# Editing a minibinder against NADPH-dependent 7-cyano-7-deazaguanine reductase

The target is NADPH-dependent 7-cyano-7-deazaguanine reductase from an Elusimicrobiota bacterium.

Target sequence: MKSRIYTDKHAVGGLKEKLPVIEVFPNQYPNYEIKVEMPEFTSICPRTGLPDFGVISIRYIPKDWVAELKALKLYLNGYRNMGIFQENATNRILRDFTAAVGPVFCEVVGDFAARGGLTTKVTARYGQEPSLGIHNGQLLSKKS

Starting binder sequence: NEEEEEEDRMYYELVAALRSNKRRYQRRLADAEKNSGPDSEEAVTYRKKVRSLERRIREEEAQHAEMLRERERARQ

Computed backbone of the complex, before any changes:
Amino acid sequence: MKSRIYTDKHAVGGLKEKLPVIEVFPNQYPNYEIKVEMPEFTSICPRTGLPDFGVISIRYIPKDWVAELKALKLYLNGYRNMGIFQENATNRILRDFTAAVGPVFCEVVGDFAARGGLTTKVTARYGQEPSLGIHNGQLLSKKS
Amino acid sequence: NEEEEEEDRMYYELVAALRSNKRRYQRRLADAEKNSGPDSEEAVTYRKKVRSLERRIREEEAQHAEMLRERERARQ
């Protein structure tokens, strides 16, 4: 992509592109945390056409559903040839993951290597982290 | 104002993803009911997922509506 003008289309690059489904299965246990890392995450910088490299970490507290790891890996690999800014990739991963999984809490961290001496760490969160609200050994949640 | 636009975009994108997921699981539910029966393990699981997505959509819409009311009050 050779556009040098930042527009709404440029700024939303990759946000609408189709990706593999994040499949889920029923959660059997309350009150635990899952952390998944993809140490070799890759996407394409929309500005330069060059690959961005980083580590994507997804930390979440499941409610009714758990992400199936093979499907999640395929989903994350779907970014490999996607022209998307690092901030947008991190936020899209959070959006898609939380939409698929419905967690109590989720944090996605994109830790990106940069050429020329700068690195970028993007953190996106959904929900309330319960470490401040544990009661009787259980995570605080809305009873239904 | 630009922060409000970004918040709104994030909201609309999330609800769109939830609705897309709901439609997918509704189709899977219909297939499971036809192929394996309404009380099959697959049908029960997909029905639970549809209900979960419906609840999530309502919750997100309610939170956004409250945020809009707070923005309107702050402008007065």
């Amino acid at each position: 992509m050779k556009s040098r003008i930042y527009t709404d289309k440029h700024a939303v690059g990759g946000l609408k592109e189709k990706l593999p489904v994040i499949e889920v299965f029923p959660n059997q246990y309350p009150n635990y945390e899952i952390k998944v890392e993809m140490p070799e995450f890759t996407s394409i910088c929309p500005r330069t056409g060059l690959p961005d490299f980083g580590v994507i970490s997804i930390r979440y507290i499941p409610k009714d559903w758990v992400a199936e790891l093979k499907a999640l890996k395929l989903y994350l690999n779907g970014y490999r040839n996607m022209g998307i800014f690092q901030e947008n990739a991190t936020n899209r991963i959070l959006r898609d993951f939380t939409a698929a999984v419905g967690p109590v809490f989720c944090e996605v961290v994109g830790d990106f290597a940069a050429r020329g001496g700068l690195t970028t760490k993007v953190t996106a969160r959904y929900g309330q982290e319960p470490s401040l609200g544990i009661h009787n050994g259980q995570l605080l949640s809305k009873k239904s | 104002n630009e922060e409000e636009e970004e918040e709104d975009r994030m909201y609309y994108e999330l609800v769109a993803a939830l609705r897309s997921n709901k439609r997918r699981y509704q189709r899977r539910l219909a297939d499971a009911e036809k192929n394996s029966g309404p009380d099959s393990e697959e049908a029960v699981t997909y029905r639970k997922k549809v209900r979960s997505l419906e609840r999530r959509i309502r919750e997100e819409e309610a939170q956004h509506a409250e945020m809009l009311r707070e923005r309107e009050r702050a402008r007065q």

All structures and outcomes here are computed rather than measured, so real binding may differ.

## Lys48Met

Q: Binder Lys48, on helix 2, rests against target Trp65. What does methionine do there?

A: It is expected to reduce affinity, and the starting design remains the running best. The mutant cannot be placed reliably on the target, leaving the cause unclear.

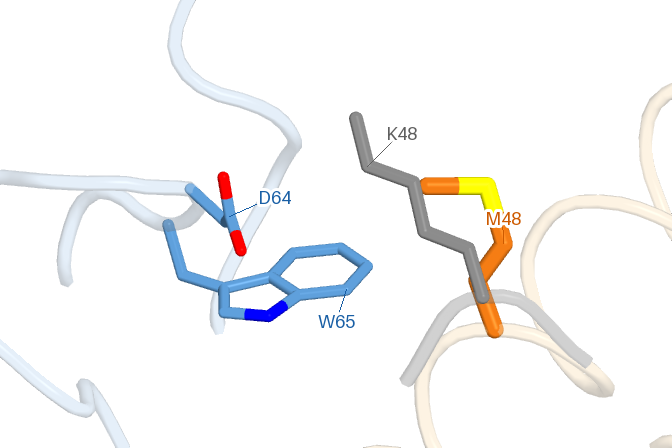
Lys48Met beside target Asp64 and Trp65, with the old side chain gray, the new one orange and target residues blue. Only one of the repeated predictions is pictured each time, with dashes for its possible hydrogen bonds; the text goes by what most predictions agree on, which may be fewer bonds.

## Ser52Leu

Q: Binder Ser52, on helix 2, grazes target Asp64 and Trp65. How does leucine compare?

A: Predicted binding is much weaker, so serine stays. No dependable complex emerges, perhaps because leucine is too bulky for this spot.

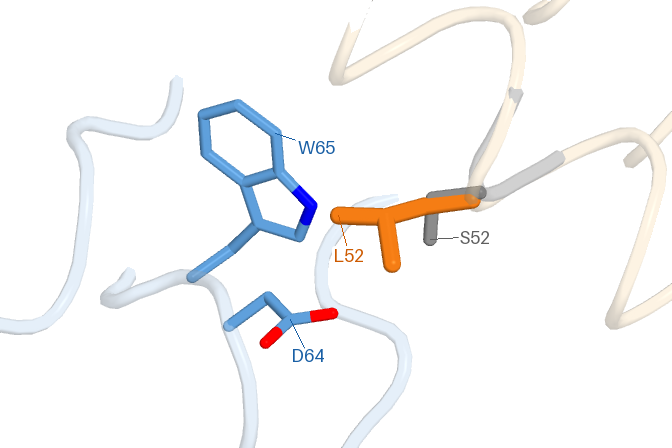
Ser52Leu overlaid on the earlier pose, with target Asp64 and Trp65.

## Asn21Lys

Q: On helix 1, binder Asn21 hydrogen-bonds to the backbone of target Ala99. What if it becomes lysine?

A: The calculation strongly disfavors the edit, which is dropped. The binder's placement becomes uncertain; a positive charge may suit this largely nonpolar patch poorly.

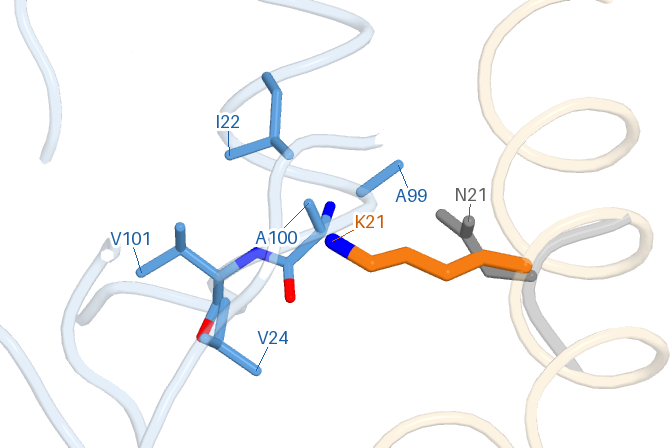
Asn21Lys overlaid on the earlier pose, with target Ile22, Ala99 and Ala100.

## Thr45Ile

Q: Binder Thr45, on helix 2, lies against target Trp65. What follows from making it isoleucine?

A: The edit is expected to enhance affinity and joins the running best. Ile45 still touches target Trp65. It keeps threonine's branched shape but replaces the hydroxyl with hydrocarbon, probably a better match for the indole ring.

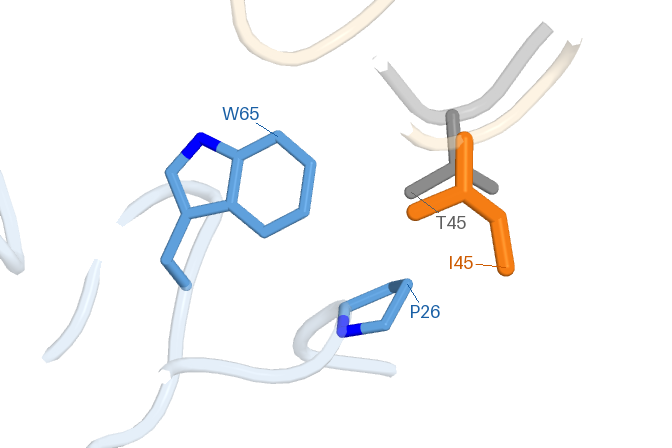
Thr45Ile with target Pro26 and Trp65.

## Glu60Asp and Glu61Lys

Q: On binder helix 2, Glu60 hydrogen-bonds to target Tyr126, while Glu61 has no lasting target contact. How do aspartate and lysine, respectively, fare?

A: The pair is predicted to be beneficial and is carried forward. Asp60 keeps the hydrogen bond, and Lys61 finds no regular partner. Binder Leu14 now meets target Tyr126, while binder Arg56 trades a backbone bond with target Thr98 for one with Gly102 and nears target Lys63. The helices may settle differently, but neither edit can be credited alone.

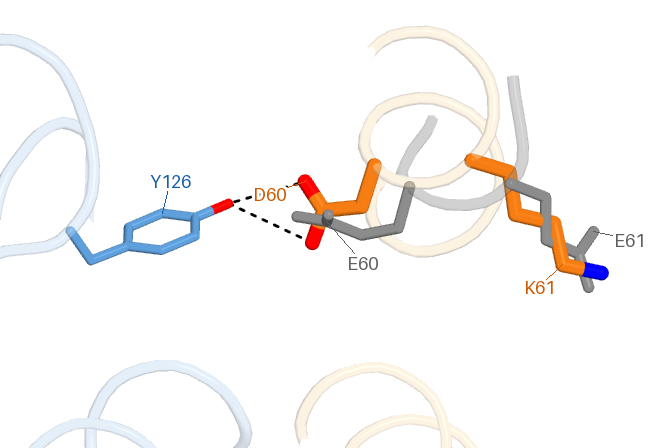
Glu60Asp and Glu61Lys with target Tyr126.

## Glu13Ile and Glu59Asp

Q: Binder Glu13, on helix 1, forms a salt bridge with target Arg95, as does Glu59, on helix 2, with target Lys63. What about isoleucine at 13 and aspartate at 59?

A: Together they are predicted to be very harmful and are discarded. The mutant has no trustworthy pose. Isoleucine cannot pair with a charge and aspartate has less reach, so either could contribute.

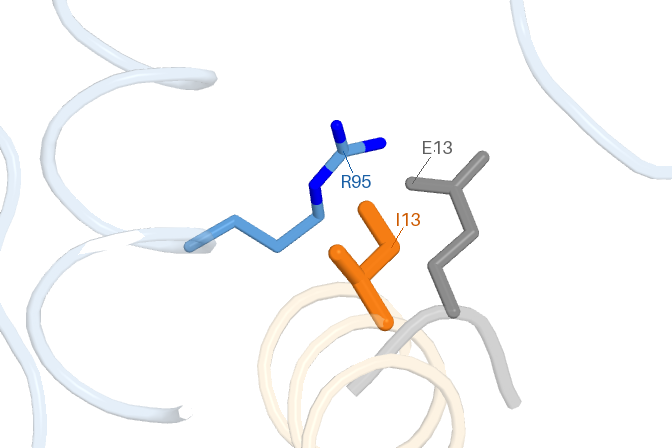
Glu13Ile with target Arg95.

## Glu13Asn, Leu14Ile and Leu18Lys

Q: Along binder helix 1, Glu13 pairs with target Arg95, Leu14 touches target Ala99 and Tyr126, and Leu18 also meets Ala99. What if they become asparagine, isoleucine and lysine?

A: Expected affinity falls sharply, and the running best stands. No clear docking arrangement appears. Putting lysine against a nonpolar alanine is one plausible cost, though the edits are not separated.

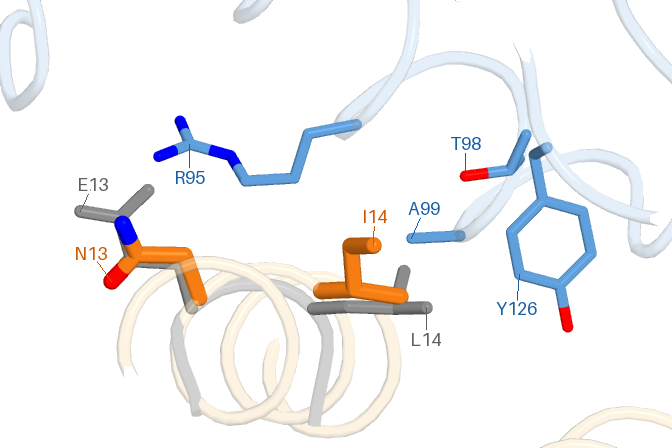
Leu14Ile and Glu13Asn overlaid on the earlier pose, with target Arg95, Ala99 and Tyr126.

## Leu14Pro, Leu18Phe and Arg55Ser

Q: Binder Leu14 and Leu18 both cover target Ala99, while Arg55, on helix 2, pairs with target Asp64 close to Lys63. How do proline, phenylalanine and serine compare?

A: This mutant is predicted to be highly deleterious and is set aside. Its position on the target is unresolved. Proline lacks the backbone NH that helical hydrogen bonding needs, making it a likely but unproven cause.

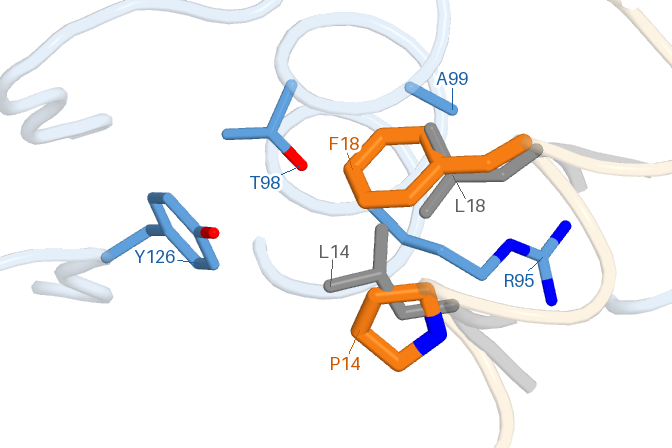
Leu14Pro and Leu18Phe overlaid on the earlier pose, with target Thr98, Ala99 and Tyr126.

## Leu18Ile and Leu53Arg

Q: Binder Leu18 sits on target Ala99, which Leu53, on helix 2, only brushes. What happens with isoleucine at 18 and arginine at 53?

A: Predicted binding is far weaker, so the pair is rejected. The binder docks differently, with Ile18 on target Pro51 and Arg53 on target Phe53. A charge at 53 may be hard to accommodate in the original arrangement.

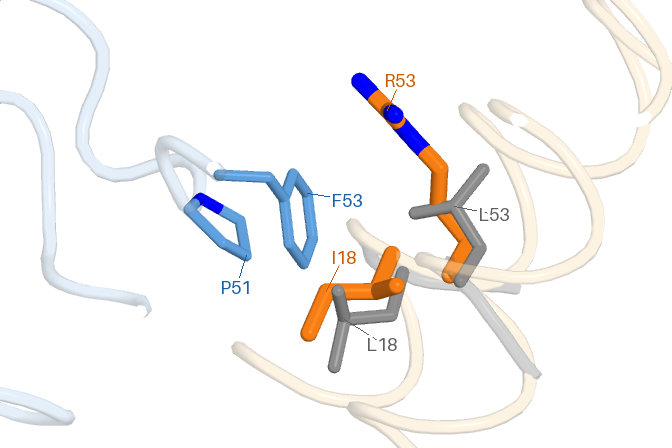
Leu18Ile and Leu53Arg with target Pro51 and Phe53, the old binder overlaid on the mutant's pose.

## Arg56Asn

Q: Binder Arg56, on helix 2, lies on target Gly102 near Lys63, hydrogen-bonding to target Tyr126 and the backbone of Gly102 and Pro103. What does asparagine do?

A: It is expected to enhance affinity greatly and enters the running best. Asn56 merely skims target Gly102. Relief from repulsion with target Lys63, or from crowding by a long side chain, may outweigh the lost hydrogen bonds.

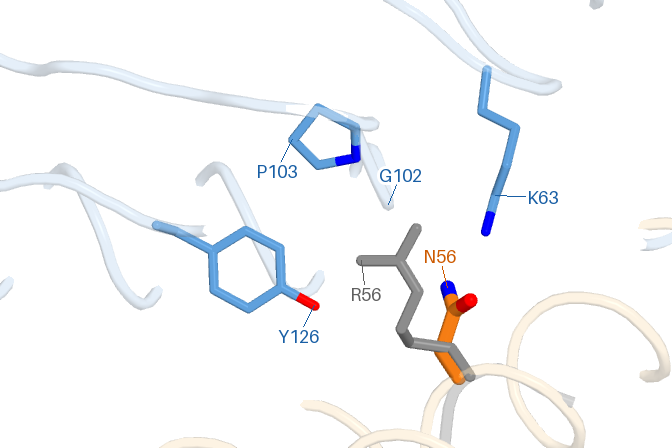
Arg56Asn with target Lys63, Gly102, Pro103 and Tyr126.

## Lys48His and Lys49Arg

Q: Binder Lys48 and Lys49 both touch target Trp65, and Lys49 also meets target Val24 and hydrogen-bonds to the Ala100 backbone. How do histidine and arginine fare?

A: The calculation disfavors them, so both lysines stay. The new residues keep those contacts, and binder Asn21 and Tyr25 gain hydrogen bonds to target Ala99 and Glu23, respectively. However, binder Ile45 leaves target Trp65, suggesting that the bulkier groups disturb packing around the ring.

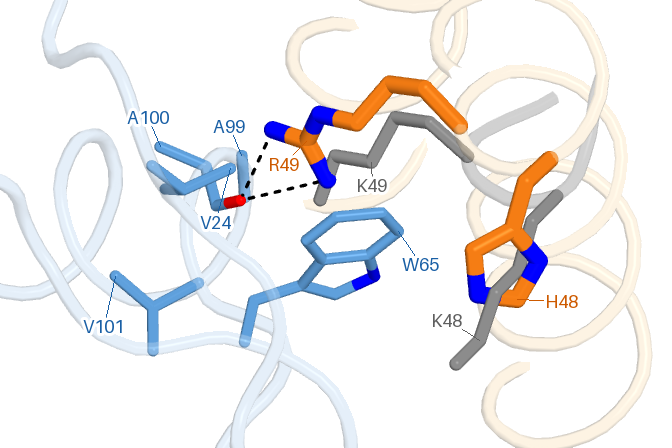
Lys48His and Lys49Arg with target Val24, Trp65 and Ala100.

## Ser52Asn and Arg55Gln

Q: Binder Ser52 now touches and hydrogen-bonds to target Trp65, and binder Arg55 pairs with target Asp64. What if they become asparagine and glutamine?

A: A large drop in affinity is predicted, and neither edit is kept. No reliable complex forms. Crowding at 52, removal of the salt bridge at 55, or both could be responsible.

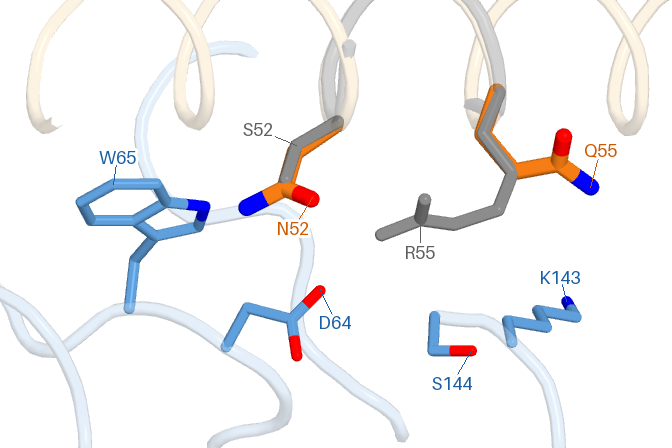
Ser52Asn and Arg55Gln overlaid on the earlier pose, with target Asp64 and Trp65.

## Lys48Ile and Lys49Met

Q: Binder Lys48 and Lys49 lie against target Trp65, with Lys49 also reaching target Val24 and Ala100. How do nonpolar isoleucine and methionine compare?

A: They are predicted to be very harmful, leaving the running best unchanged. Both touch target Trp65, but binder Ile45 no longer does. Met49 loses target Val24 and the Ala100 backbone bond, although binder Asn21 gains one to target Ala99. Lys49's amine probably provides an anchor that methionine cannot.

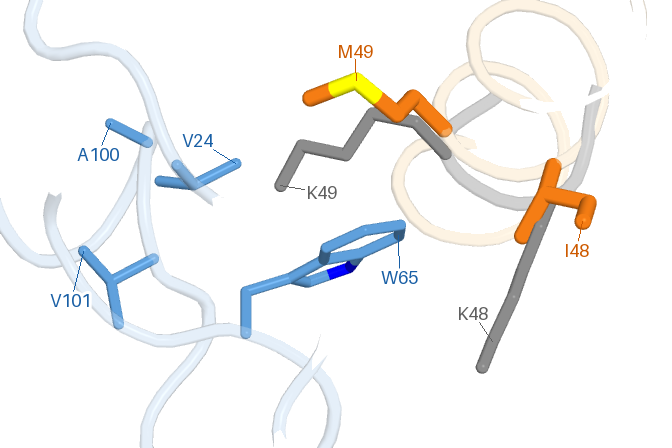
Lys48Ile and Lys49Met with target Val24, Trp65 and Ala100.

## Ile45Phe

Q: Binder Ile45 contacts target Trp65. What difference does phenylalanine make?

A: It is predicted to be roughly neutral, and isoleucine stays. Phe45 reaches target Val24 and Pro26 as well as Trp65. Nonpolar character seems to matter more here than extra contact.

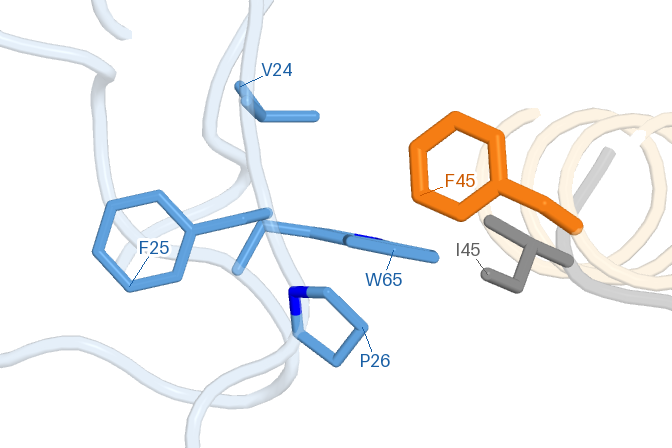
Ile45Phe with target Val24, Pro26 and Trp65.

## Lys48Asp

Q: Binder Lys48 leans on target Trp65. What if aspartate reverses its charge?

A: Predicted binding is about the same, so the running best keeps lysine. Asp48 also touches target Trp65, implying that positive charge is unnecessary. Given the earlier methionine result, this position may prefer a polar residue.

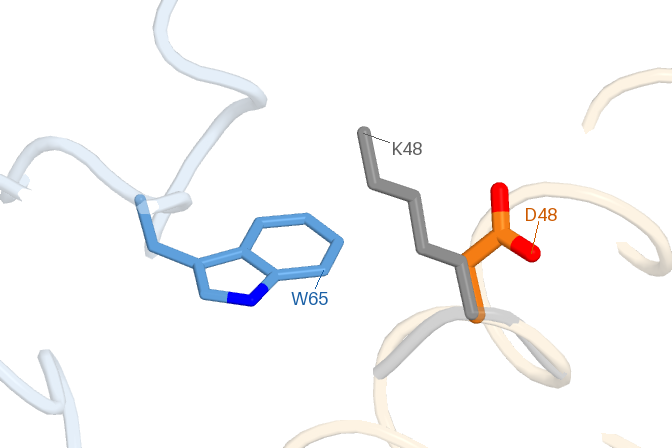
Lys48Asp with target Trp65.

## Lys48Gln and Asp60Arg

Q: Binder Lys48 meets target Trp65, and binder Asp60 hydrogen-bonds to target Tyr126. What do glutamine and arginine do in their places?

A: The pair is expected to reduce affinity and is dropped. Both contacts survive, but binder Leu14 loses target Thr98 and Tyr126. The long arginine may displace that packing, although its effect is not isolated.

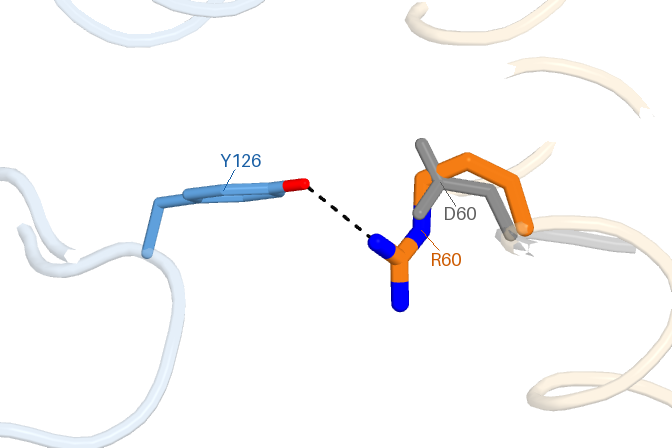
Asp60Arg with target Tyr126.

## Leu18Ile, Asn21Tyr and Arg24Leu

Q: On binder helix 1, Leu18 touches target Ala99, Asn21 now just grazes target Ala99 and Ala100, and Arg24 rests on target Val21. How do isoleucine, tyrosine and leucine fare?

A: The calculation favors this mutant, which becomes the running best. Ile18 and Leu24 keep their predecessors' contacts. Tyr21 spreads across target Val21, Ala99 and Ala100 and hydrogen-bonds to the backbone of target Ile22. Fuller coverage of this nonpolar patch probably helps, but the credit belongs to the set.

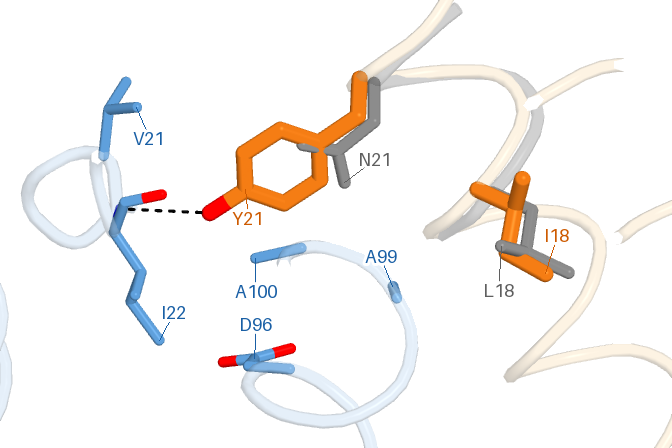
Asn21Tyr and Leu18Ile with target Val21, Ile22, Ala99 and Ala100.

## Glu6Leu, Tyr25Met and Asn56Lys

Q: On binder helix 1, Glu6 has no consistent target contact, and Tyr25 brushes target Glu23 and Val24. Binder Asn56 skims target Gly102. What if they become leucine, methionine and lysine?

A: Predicted binding is much weaker, and none is retained. The binder adopts another pose, with Met25 lightly touching target Pro39 and Val55, and Leu6 and Lys56 lacking stable target partners. Lysine at 56 might restore repulsion with target Lys63 at the original site.

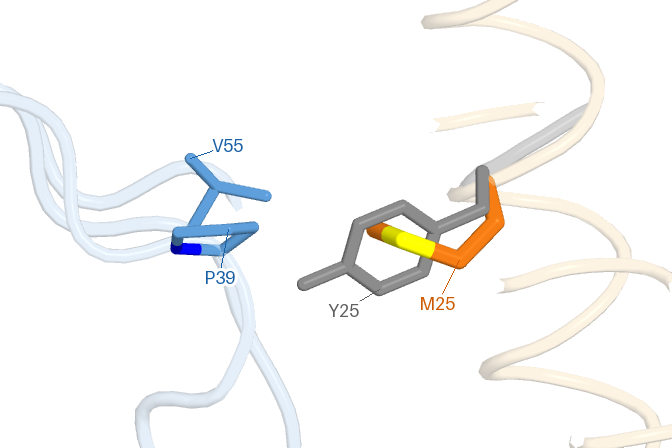
Tyr25Met with target Pro39 and Val55, the old binder overlaid on the mutant's pose.

## Leu53Phe

Q: Binder Leu53 makes only glancing contact with target Ala99. How does phenylalanine compare?

A: It is predicted to be deleterious, so leucine stays. Phe53 reaches target Ala100, and binder Tyr25 and Asn56 gain hydrogen bonds to target Glu23 and Lys63, respectively. Binder Lys48 loses target Trp65, however, so the larger ring may shift the helix unfavorably.

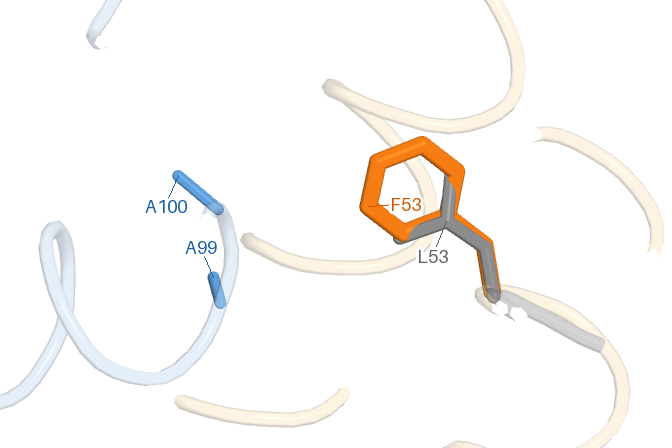
Leu53Phe with target Ala99 and Ala100.

## The overall best design

The best design carries Leu18Ile, Asn21Tyr, Arg24Leu, Thr45Ile, Arg56Asn, Glu60Asp and Glu61Lys. Its predicted binding is far stronger than the starting design's, and its interface is modelled with confidence.

Final binder sequence: NEEEEEEDRMYYELVAAIRSYKRLYQRRLADAEKNSGPDSEEAVIYRKKVRSLERNIREDKAQHAEMLRERERARQ

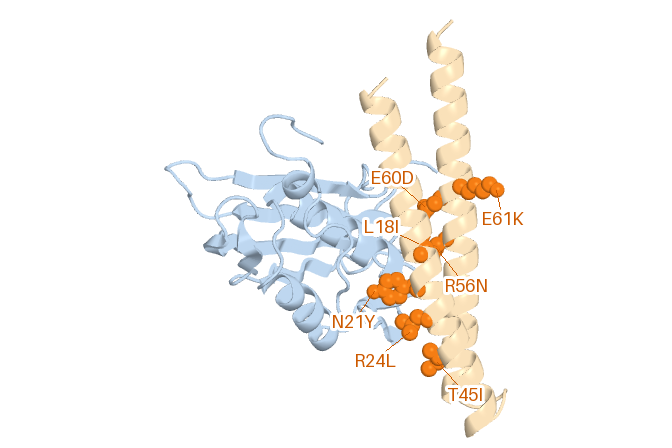
The final complex, with the target pale blue, the binder pale orange and side chains that differ from the start as orange spheres.

## What this target wants from a binder

On helix 1, the predictions favor a largely nonpolar face. Binder Leu14 covers target Thr98, Ala99 and Tyr126, while binder Ile18, Tyr21 and Leu24 cover the patch formed by target Ala99, Ala100 and Val21. Tyr21 adds a backbone hydrogen bond, and binder Arg28 pairs with target Glu23.

On helix 2, they favor surrounding target Trp65 with a hydrophobic residue at 45, small serine at 52 and lysine at 49, which also bonds to the target Ala100 backbone. Position 48 accepts lysine or aspartate. Short, neutral asparagine is strongly preferred to arginine at 56, while acidic binder Glu59 and Asp60 engage target Lys63 and Tyr126.

The calculation disfavors lysine at 21, methionine at 48 and added bulk at 52 or 53. With less certainty, since the edits come in groups, it also argues against proline in helix 1, positive charge at 18 or 53, and giving up binder Glu13 or Arg55. Extra contacts alone do not ensure stronger predicted binding.